Interviewer: How does a small protein grip a site that mixes exposed backbone, greasy side chains and charges of both signs? That is the problem posed by the NodB homology domain of YlxY, an uncharacterized Bacillus subtilis protein.

The target sequence is: PMVAFLINVAWGNEYLEKMLPILQKHQVKATFFLEGNWVRNNVQLAKKIAKDGHEIGNHSYNHPDMSKLTTGRISEQLDKTNEQIEQTIGVKPKWFAPPSGSFRKAVIDIAAEKQMGTVMWTVDTIDWQKPAPSVLQTRVLSKIHNGAMILMHPTDPTAESLEALITQIKDKGYALG

The starting minibinder is: MKELTFFASASPEVMKELEEYLQKNYPNVIANGGVFTLDLNDEEEEKYFEAMREFFKKYGDDLSMIFPPN

Structure prediction before any mutation:
């Protein structure tokens, strides 16, 4: 059985810097969904993520509710971000993760026209609420299943929990990646 | 008619509910280990995405979905 880490990045550089070495130490590859605005302002960290061998996805430019946008605005959000990612790290994303998981048919169709599949994660750490590390770990482990996509962000409790979480996931017999 | 393939993963209870919904409303669905293939006309496709959005709202802690580009 396998699970994946999906890490949405728009902030939290301090914690991201703690998380990346942990992922390397345990030979875990994740998919990082980057906001275009963040990439533009954080070139070296974006390059570090790619250099470490992680997959790079598109998380819109500035985190709008994509389901409320016109098709032109959807295209703009995706294109600006893909352009920024390609310009910065030389990668063309193959995956789009909608902000807040918000989508409609047009969002998925337009992403597909741009050669991106749309990914909806499921095991939500809800780490943005800054839970205790034990709460975060229990939340993930109680819902873990083959094919789970574990959503996280660079937050203090996530960074604090990451190594324990990796170990516990592997102890349950899952491969990460 | 358009062929749509998507991937879903969830706990067994949620997967069962999703599979039952798809089989009832799209009897030609092909389901194999979390991979679902449907043939949909435009009206059916709109209803399908609306239903998937409702499933994700209800079970977002548990259900993942991947809509590949093709």
């Amino acid at each position: 059985p396998m699970v994946a880490f999906l890490i949405n990045v728009a902030w939290g550089n301090e914690y991201l810097e703690k998380m990346l070495p942990i992922l390397q130490k345990h030979q875990v590859k994740a998919t990082f969904f980057l906001e275009g605005n963040w990439v533009r302002n954080n070139v070296q960290l974006a390059k570090k993520i790619a250099k470490d061998g992680h997959e790079i996805g598109n998380h819109s430019y500035n985190h709008p509710d994509m389901s409320k946008l016109t098709t032109g605005r959807i295209s703009e959000q995706l294109d600006k971000t893909n352009e920024q990612i390609e310009q910065t790290i030389g990668v063309k994303p193959k995956w789009f993760a909608p902000p807040s998981g918000s989508f409609r048919k047009a969002v998925i169709d337009i992403a597909a026209e741009k050669q991106m599949g749309t990914v909806m994660w499921t095991v939500d750490t809800i780490d943005w609420q800054k839970p205790a590390p034990s709460v975060l770990q229990t939340r993930v482990l109680s819902k873990i299943h083959n094919g789970a996509m574990i959503l996280m962000h660079p937050t203090d409790p996530t960074a604090e929990s990451l190594e324990a979480l990796i170990t516990q996931i592997k102890d349950k017999g899952y491969a990460l990646g | 008619m358009k062929e749509l393939t998507f991937f879903a993963s969830a706990s067994p209870e949620v997967m069962k509910e999703l599979e039952e919904y798809l089989q009832k409303n799209y009897p030609n669905v092909i389901a194999n280990g979390g991979v679902f293939t449907l043939d949909l006309n435009d009206e059916e496709e709109e209803k399908y995405f609306e239903a998937m959005r409702e499933f994700f709202k209800k079970y977002g802690d548990d259900l993942s979905m991947i809509f590949p580009p093709n």

Designer: The structures and binding effects are all computed, not measured, and may be mistaken. In the starting model, a binder strand pairs with the target's backbone at T118 and M120, while a binder helix lies across target F103, K105 and I108. The binder has 70 residues, so every higher number belongs to the target. Each mutant is built on the best design so far, the template, and compared with it.

Interviewer: Binder S9 hydrogen-bonds to target H145 and N146, K47 has no steady partner, and loop residue P69 rests against A112, Q115 and M116. Should I prioritize a mutant with S9K, K47S and P69F?

Designer: No particular reason; predicted binding is about the same, so the template stays. The mutant can't be placed reliably on the target, which leaves its new contacts unknown.

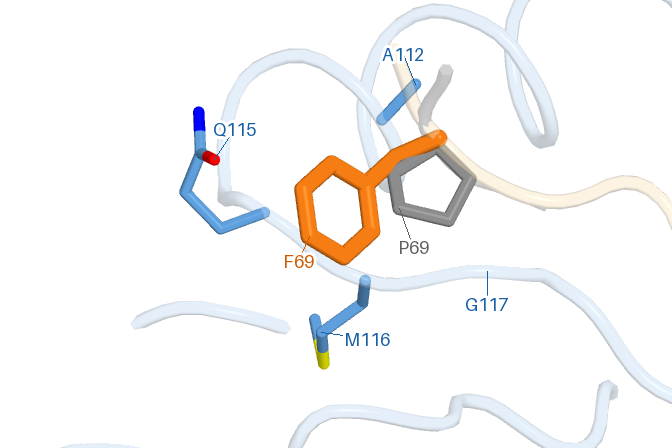
Binder swap P69F, old side chain gray and new orange, with target A112, Q115 and M116 in blue. In every panel, a dashed line is a polar contact in that particular model; a bond that most other predictions lack is treated as absent in the text.

Interviewer: On the binder's helix, R53 leans on target F103. Is R53Q harmful or helpful?

Designer: Helpful, according to the prediction, and it enters the template. Glutamine keeps the F103 contact and adds hydrogen bonds to the backbone of G101 and F103. Its shorter, neutral amide probably matches this target loop better than arginine does.

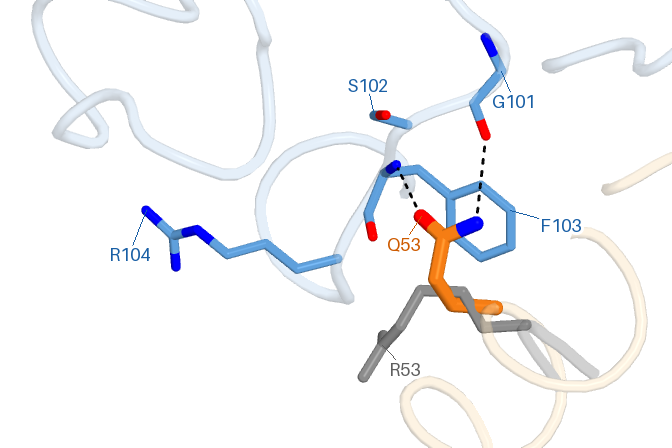
Binder swap R53Q beside target G101, S102 and F103.

Interviewer: Binder K57, on the helix, has no steady contact, M65 pairs with the backbone of target M120, and P69 touches A112 and Q115 through G117. Can you tell me whether K57R, M65Q and P69A together damage the interface?

Designer: Yes, predicted binding suffers badly, and the template is unchanged. No trustworthy bound arrangement emerges, and this mutant alone can't show which swap is responsible.

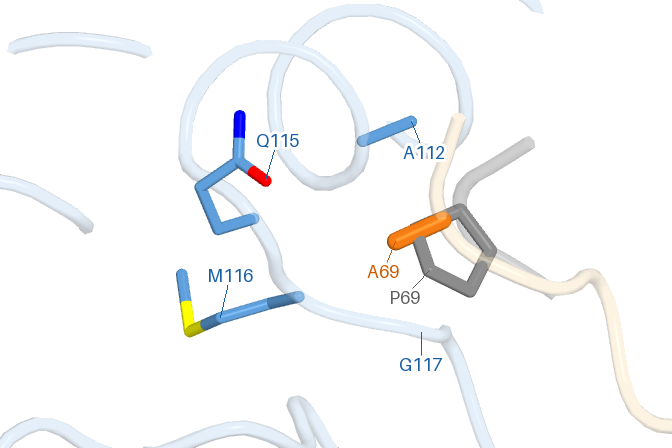
Binder swap P69A near target A112, Q115, M116 and G117.

Interviewer: The binder's helical E45 forms a salt bridge with target K105 and also lies near the negative D109. Pair E45Q with P69A, at that same loop contact. Would you keep the mutant or drop it?

Designer: Keep it; modelled binding improves, and both swaps carry forward. Q45 still touches K105, without the salt bridge, and A69 retains A112, Q115 and M116. Relieving repulsion from D109 may outweigh the lost charge pair, though neither swap can take the credit alone.

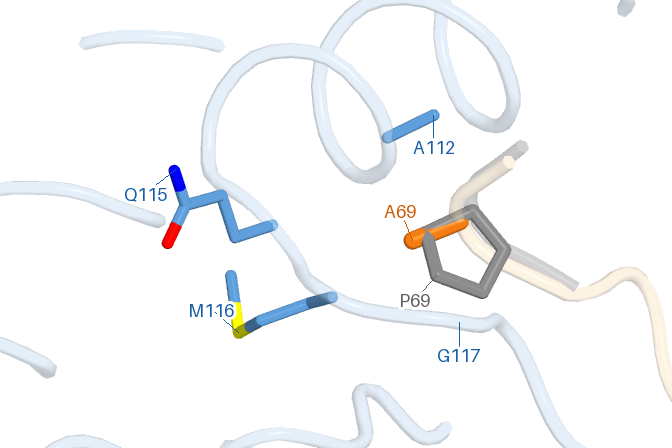
Binder swap P69A with target A112, Q115 and M116.

Interviewer: Take M65Q alone, where the binder's strand pairs with target M120. Is that a stronger or a weaker candidate?

Designer: Far weaker, the prediction suggests, so methionine stays. There is no dependable structure to inspect. Glutamine can make the same backbone hydrogen bonds, so I infer that the position needs a nonpolar side chain, perhaps to shelter the pairing from water. This swap could also account for the earlier triple mutant's collapse.

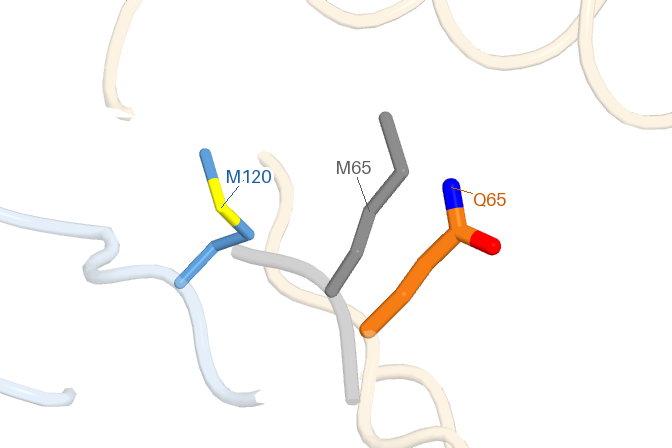
Binder swap M65Q beside target M120.

Interviewer: In a binder loop, D61 forms a salt bridge with target K143 and D62 pairs with the backbone of T122. On the strand, F67 pairs with T118 and nestles among F103, I108 and M120. Classify D61Q with D62H and F67V: enhancing, neutral or detrimental?

Designer: Strongly detrimental to predicted affinity, so none is kept. Q61 hydrogen-bonds to K143, H62 touches it too, and the backbone pairings survive. However, V67 retains only I108 among its packing partners. Losing the ring's coverage is a plausible cause, though the lost salt bridge may contribute.

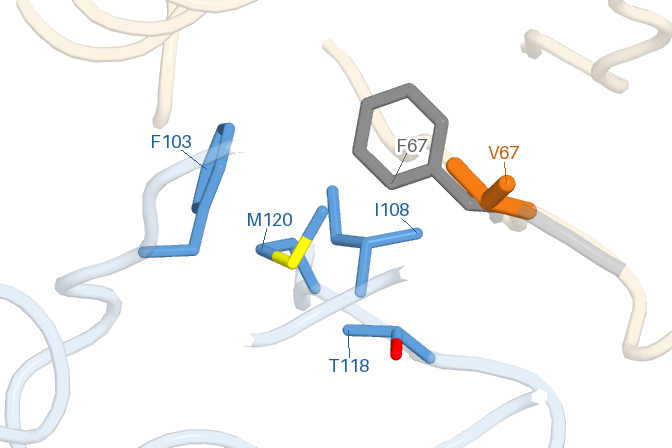
Binder swap F67V among target F103, I108, T118 and M120.

Interviewer: Binder Q53 hydrogen-bonds to the backbone of target G101 and F103. Should I prioritize Q53S?

Designer: No, deprioritize it; computed binding falls, and glutamine stays. Serine still touches F103 but loses those hydrogen bonds. It is probably too short to reach, so polarity alone isn't enough.

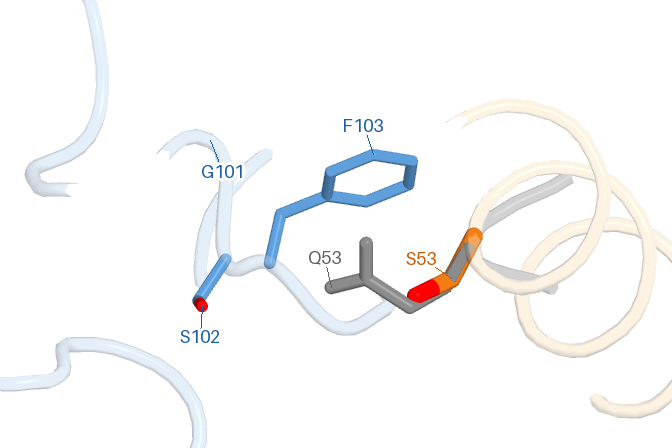
Binder swap Q53S near target G101, S102 and F103.

Interviewer: Back in the binder's loop, D62 meets target T122 backbone to backbone. Is D62N harmful or helpful?

Designer: Slightly harmful in the prediction, so aspartate remains. Asparagine preserves that bond. Elsewhere, binder D61 comes near the like-charged D124, and F67 loses its packing against T118. Those shifts might explain the small cost, but the local contact doesn't.

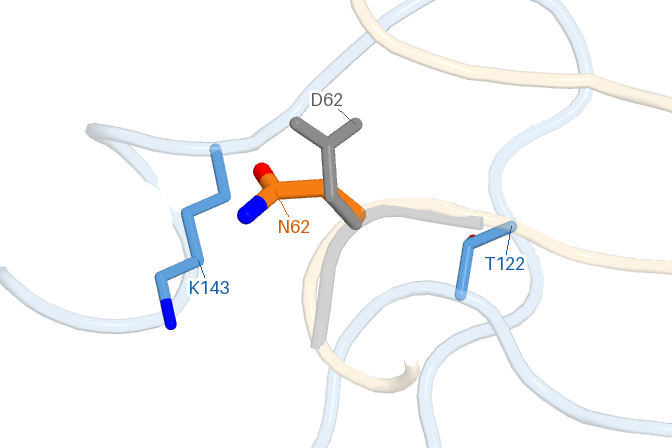
Binder swap D62N with target T122 and K143.

Interviewer: From the binder's helix, F56 presses against target G101, M120 and W121. Does F56W damage the interface?

Designer: No, it is predicted to benefit binding slightly, and it joins the template. Tryptophan keeps those neighbours and hydrogen-bonds to the backbone of W121. Its ring NH offers a donor that phenylalanine lacks. Some contacts elsewhere are lost, including binder F67 against M120, which may be why the gain is small.

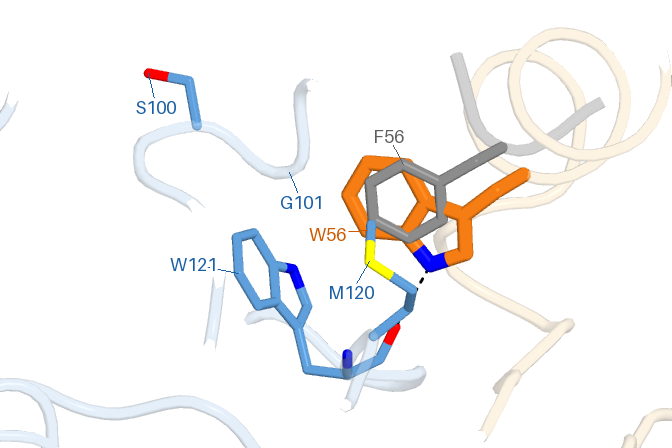
Binder swap F56W among target G101, M120 and W121.

Interviewer: Binder loop residue A10 has no steady partner, while M65 now both pairs with and lies against target M120. Would you keep or drop A10G with M65F?

Designer: Either way; expected binding hardly shifts, so the template stands. G10 grazes H145, and F65 does what methionine does. Binder S9 gains a hydrogen bond to H145, while W56 loses its bond to W121. Set beside M65Q, this suggests that nonpolar character matters more than exact shape at position 65.

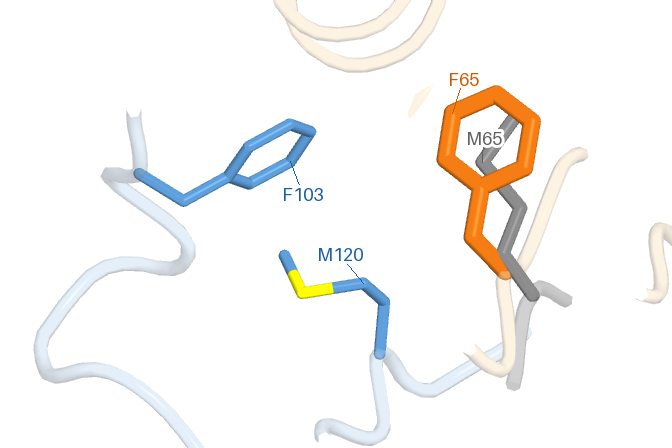
Binder swap M65F beside target F103 and M120.

Interviewer: Binder D62 and S64 both contact target T122, and F67 sits against F103, I108 and T118. Would D62N, S64H and F67M make a stronger or a weaker candidate?

Designer: Much weaker, as modelled, and all are set aside. The binding geometry is too uncertain to read. Histidine might crowd the paired strands, or methionine might poorly replace the ring, but both are guesses.

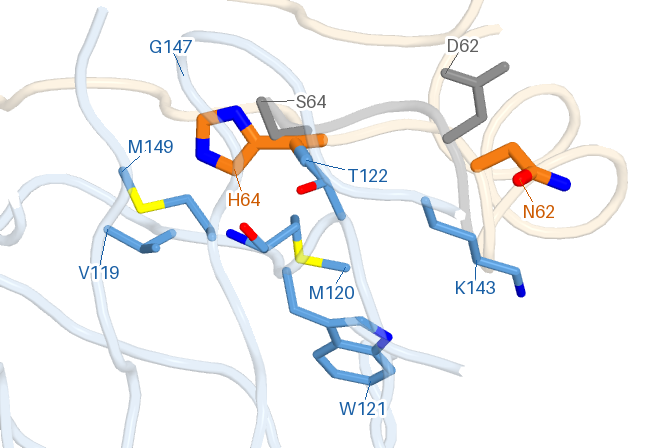
Binder swaps S64H and D62N near target W121, T122 and K143.

Interviewer: On separate binder strands, S9 hydrogen-bonds to the backbone of target N146, and I66 touches W95 and M149. How would you classify S9Y with I66F?

Designer: Detrimental to computed affinity; the template holds. Y9 rests on H145 and N146 without the hydrogen bond. F66 adds V119 to its neighbours, but binder F67 loses packing with T118, and A69 with A112. Extra bulk may disturb how the strand sits, though the two swaps can't be separated.

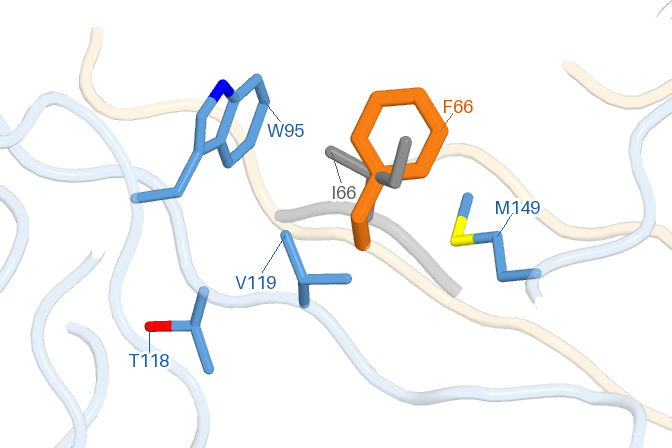
Binder swap I66F among target W95, V119 and M149.

Interviewer: Consider a smaller side chain against that same W95 and M149 patch. Should I prioritize I66V?

Designer: There's no particular reason to; predicted binding is essentially unchanged, and isoleucine stays. Valine touches both residues, plus V119. A slightly smaller branched hydrocarbon apparently serves equally well.

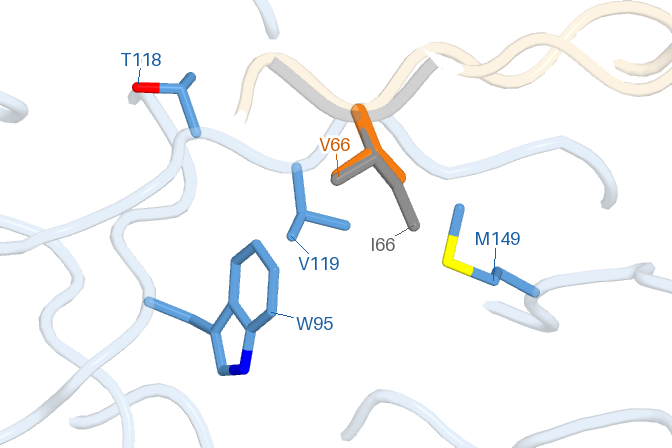
Binder swap I66V with target W95, V119 and M149.

Interviewer: On the binder's helix, F49 lies against target K105 and I108. Is F49I harmful or helpful?

Designer: Very harmful, by the prediction, so it isn't adopted. Isoleucine touches both and F103 as well. Yet binder Q53 loses its hydrogen bond to G101, while S64 and F67 lose packing on the target's T122 and T118. Replacing a flat ring with a branched side chain may alter how the helix sits, with effects across the interface.

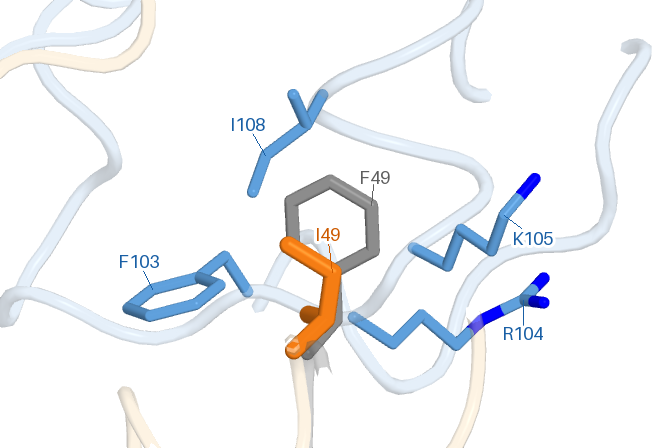
Binder swap F49I near target F103, K105 and I108.

Interviewer: Binder P68, in the loop just past the pairing strand, only brushes target G117. Would P68V damage the interface?

Designer: Yes, binding is expected to suffer greatly, so proline remains. Valine finds no lasting contact, and the contacts don't explain a loss this large. Proline restricts the backbone, so it may hold the strand's end in a useful shape.

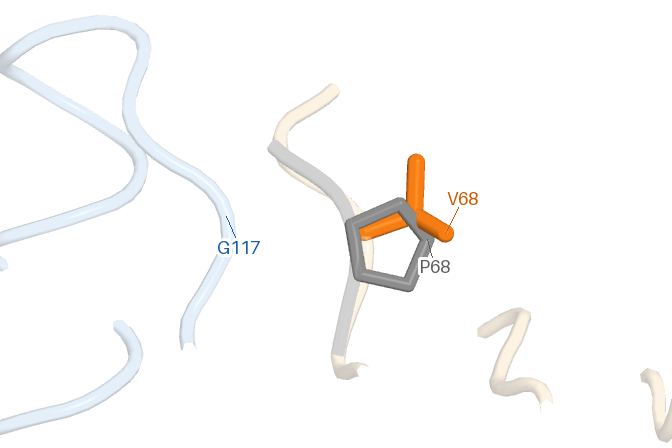
Binder swap P68V beside target G117.

Interviewer: Binder A10 still lacks a steady partner, F49 meets target K105 and I108, and loop residue G60 skims W121 and T122. Would you keep or drop A10S with F49Y and G60I?

Designer: Keep it; predicted binding improves slightly, and all three enter the template. S10 just reaches H145, Y49 preserves the ring's contacts, and I60 settles against W121. The added nonpolar contact could help, but no swap is isolated. Tolerance of tyrosine fits a preference for an aromatic ring at position 49.

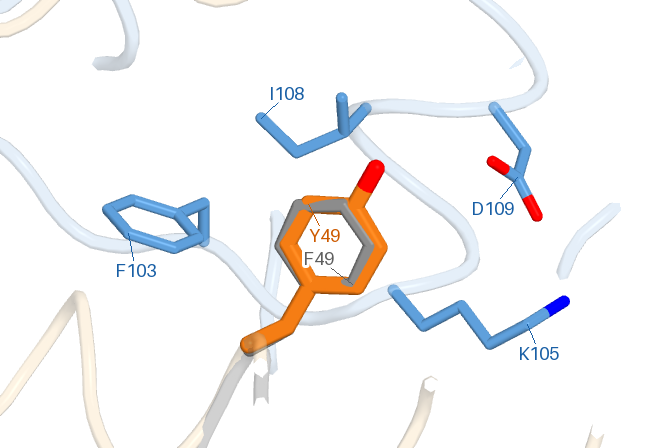
Binder swap F49Y among target F103, K105, I108 and D109.

Interviewer: K57, on the binder's helix, makes no steady contact with the target. Would K57R alone be a stronger or a weaker candidate?

Designer: Stronger, the model suggests, and it is carried forward. Arginine hydrogen-bonds to target S102 and the backbone of S100. Its longer reach and broad array of donors probably let it engage a loop that lysine misses. Its earlier company, which includes M65Q, may well mask that benefit.

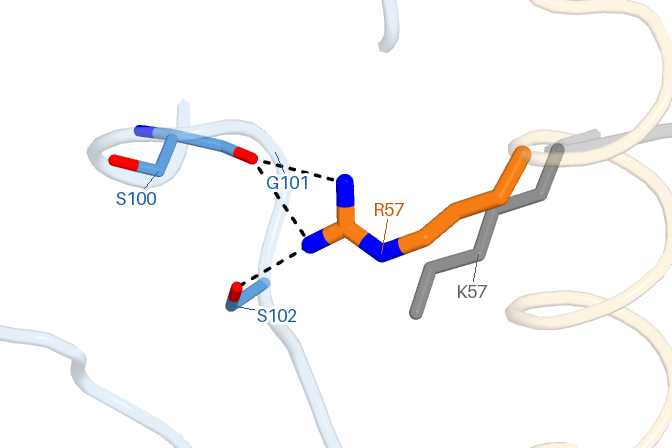
Binder swap K57R near target S100, G101 and S102.

Interviewer: Which design comes out best overall?

Designer: That mutant, which carries A10S, E45Q, F49Y, R53Q, F56W, K57R, G60I and P69A. It is predicted to bind far better than the start, with a confidently modelled interface.

Its sequence is: MKELTFFASSSPEVMKELEEYLQKNYPNVIANGGVFTLDLNDEEQEKYYEAMQEFWRKYIDDLSMIFPAN

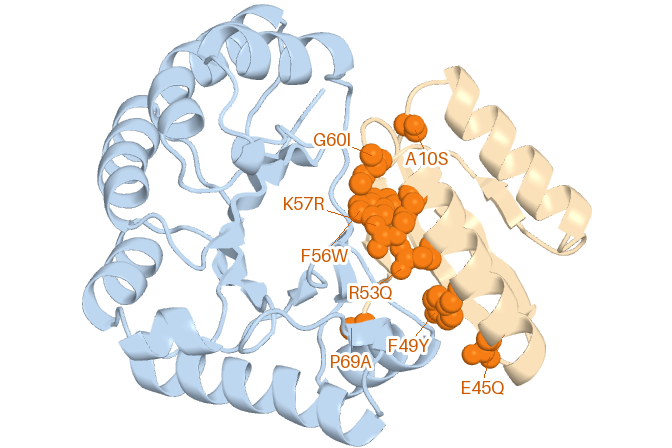
The whole final complex, with the target pale blue, the binder pale orange and side chains that differ from the start as orange spheres.

Interviewer: So what does this target want from a binder?

Designer: The predictions favor a strand that pairs with target T118 and M120 and carries nonpolar side chains. That means methionine or perhaps phenylalanine at binder position 65, isoleucine or valine at 66, and phenylalanine at 67, followed by proline at 68. The case for F67 rests on combined swaps.

On the helix, they favor aromatic rings at 49 and 56, with tryptophan slightly ahead at 56. Glutamine at 53 and arginine at 57 supply hydrogen bonds to the target loop from S100 to F103. Neutral glutamine at 45, isoleucine at 60 and alanine at 69 also appear suitable, though each arrives with other swaps.

They argue against a polar side chain like glutamine at 65, a short one at 53, removing the ring at 49 or 67, and giving up P68. Above all, they favor preserving the nonpolar contacts while reaching the target's exposed backbone with hydrogen-bonding side chains of suitable length.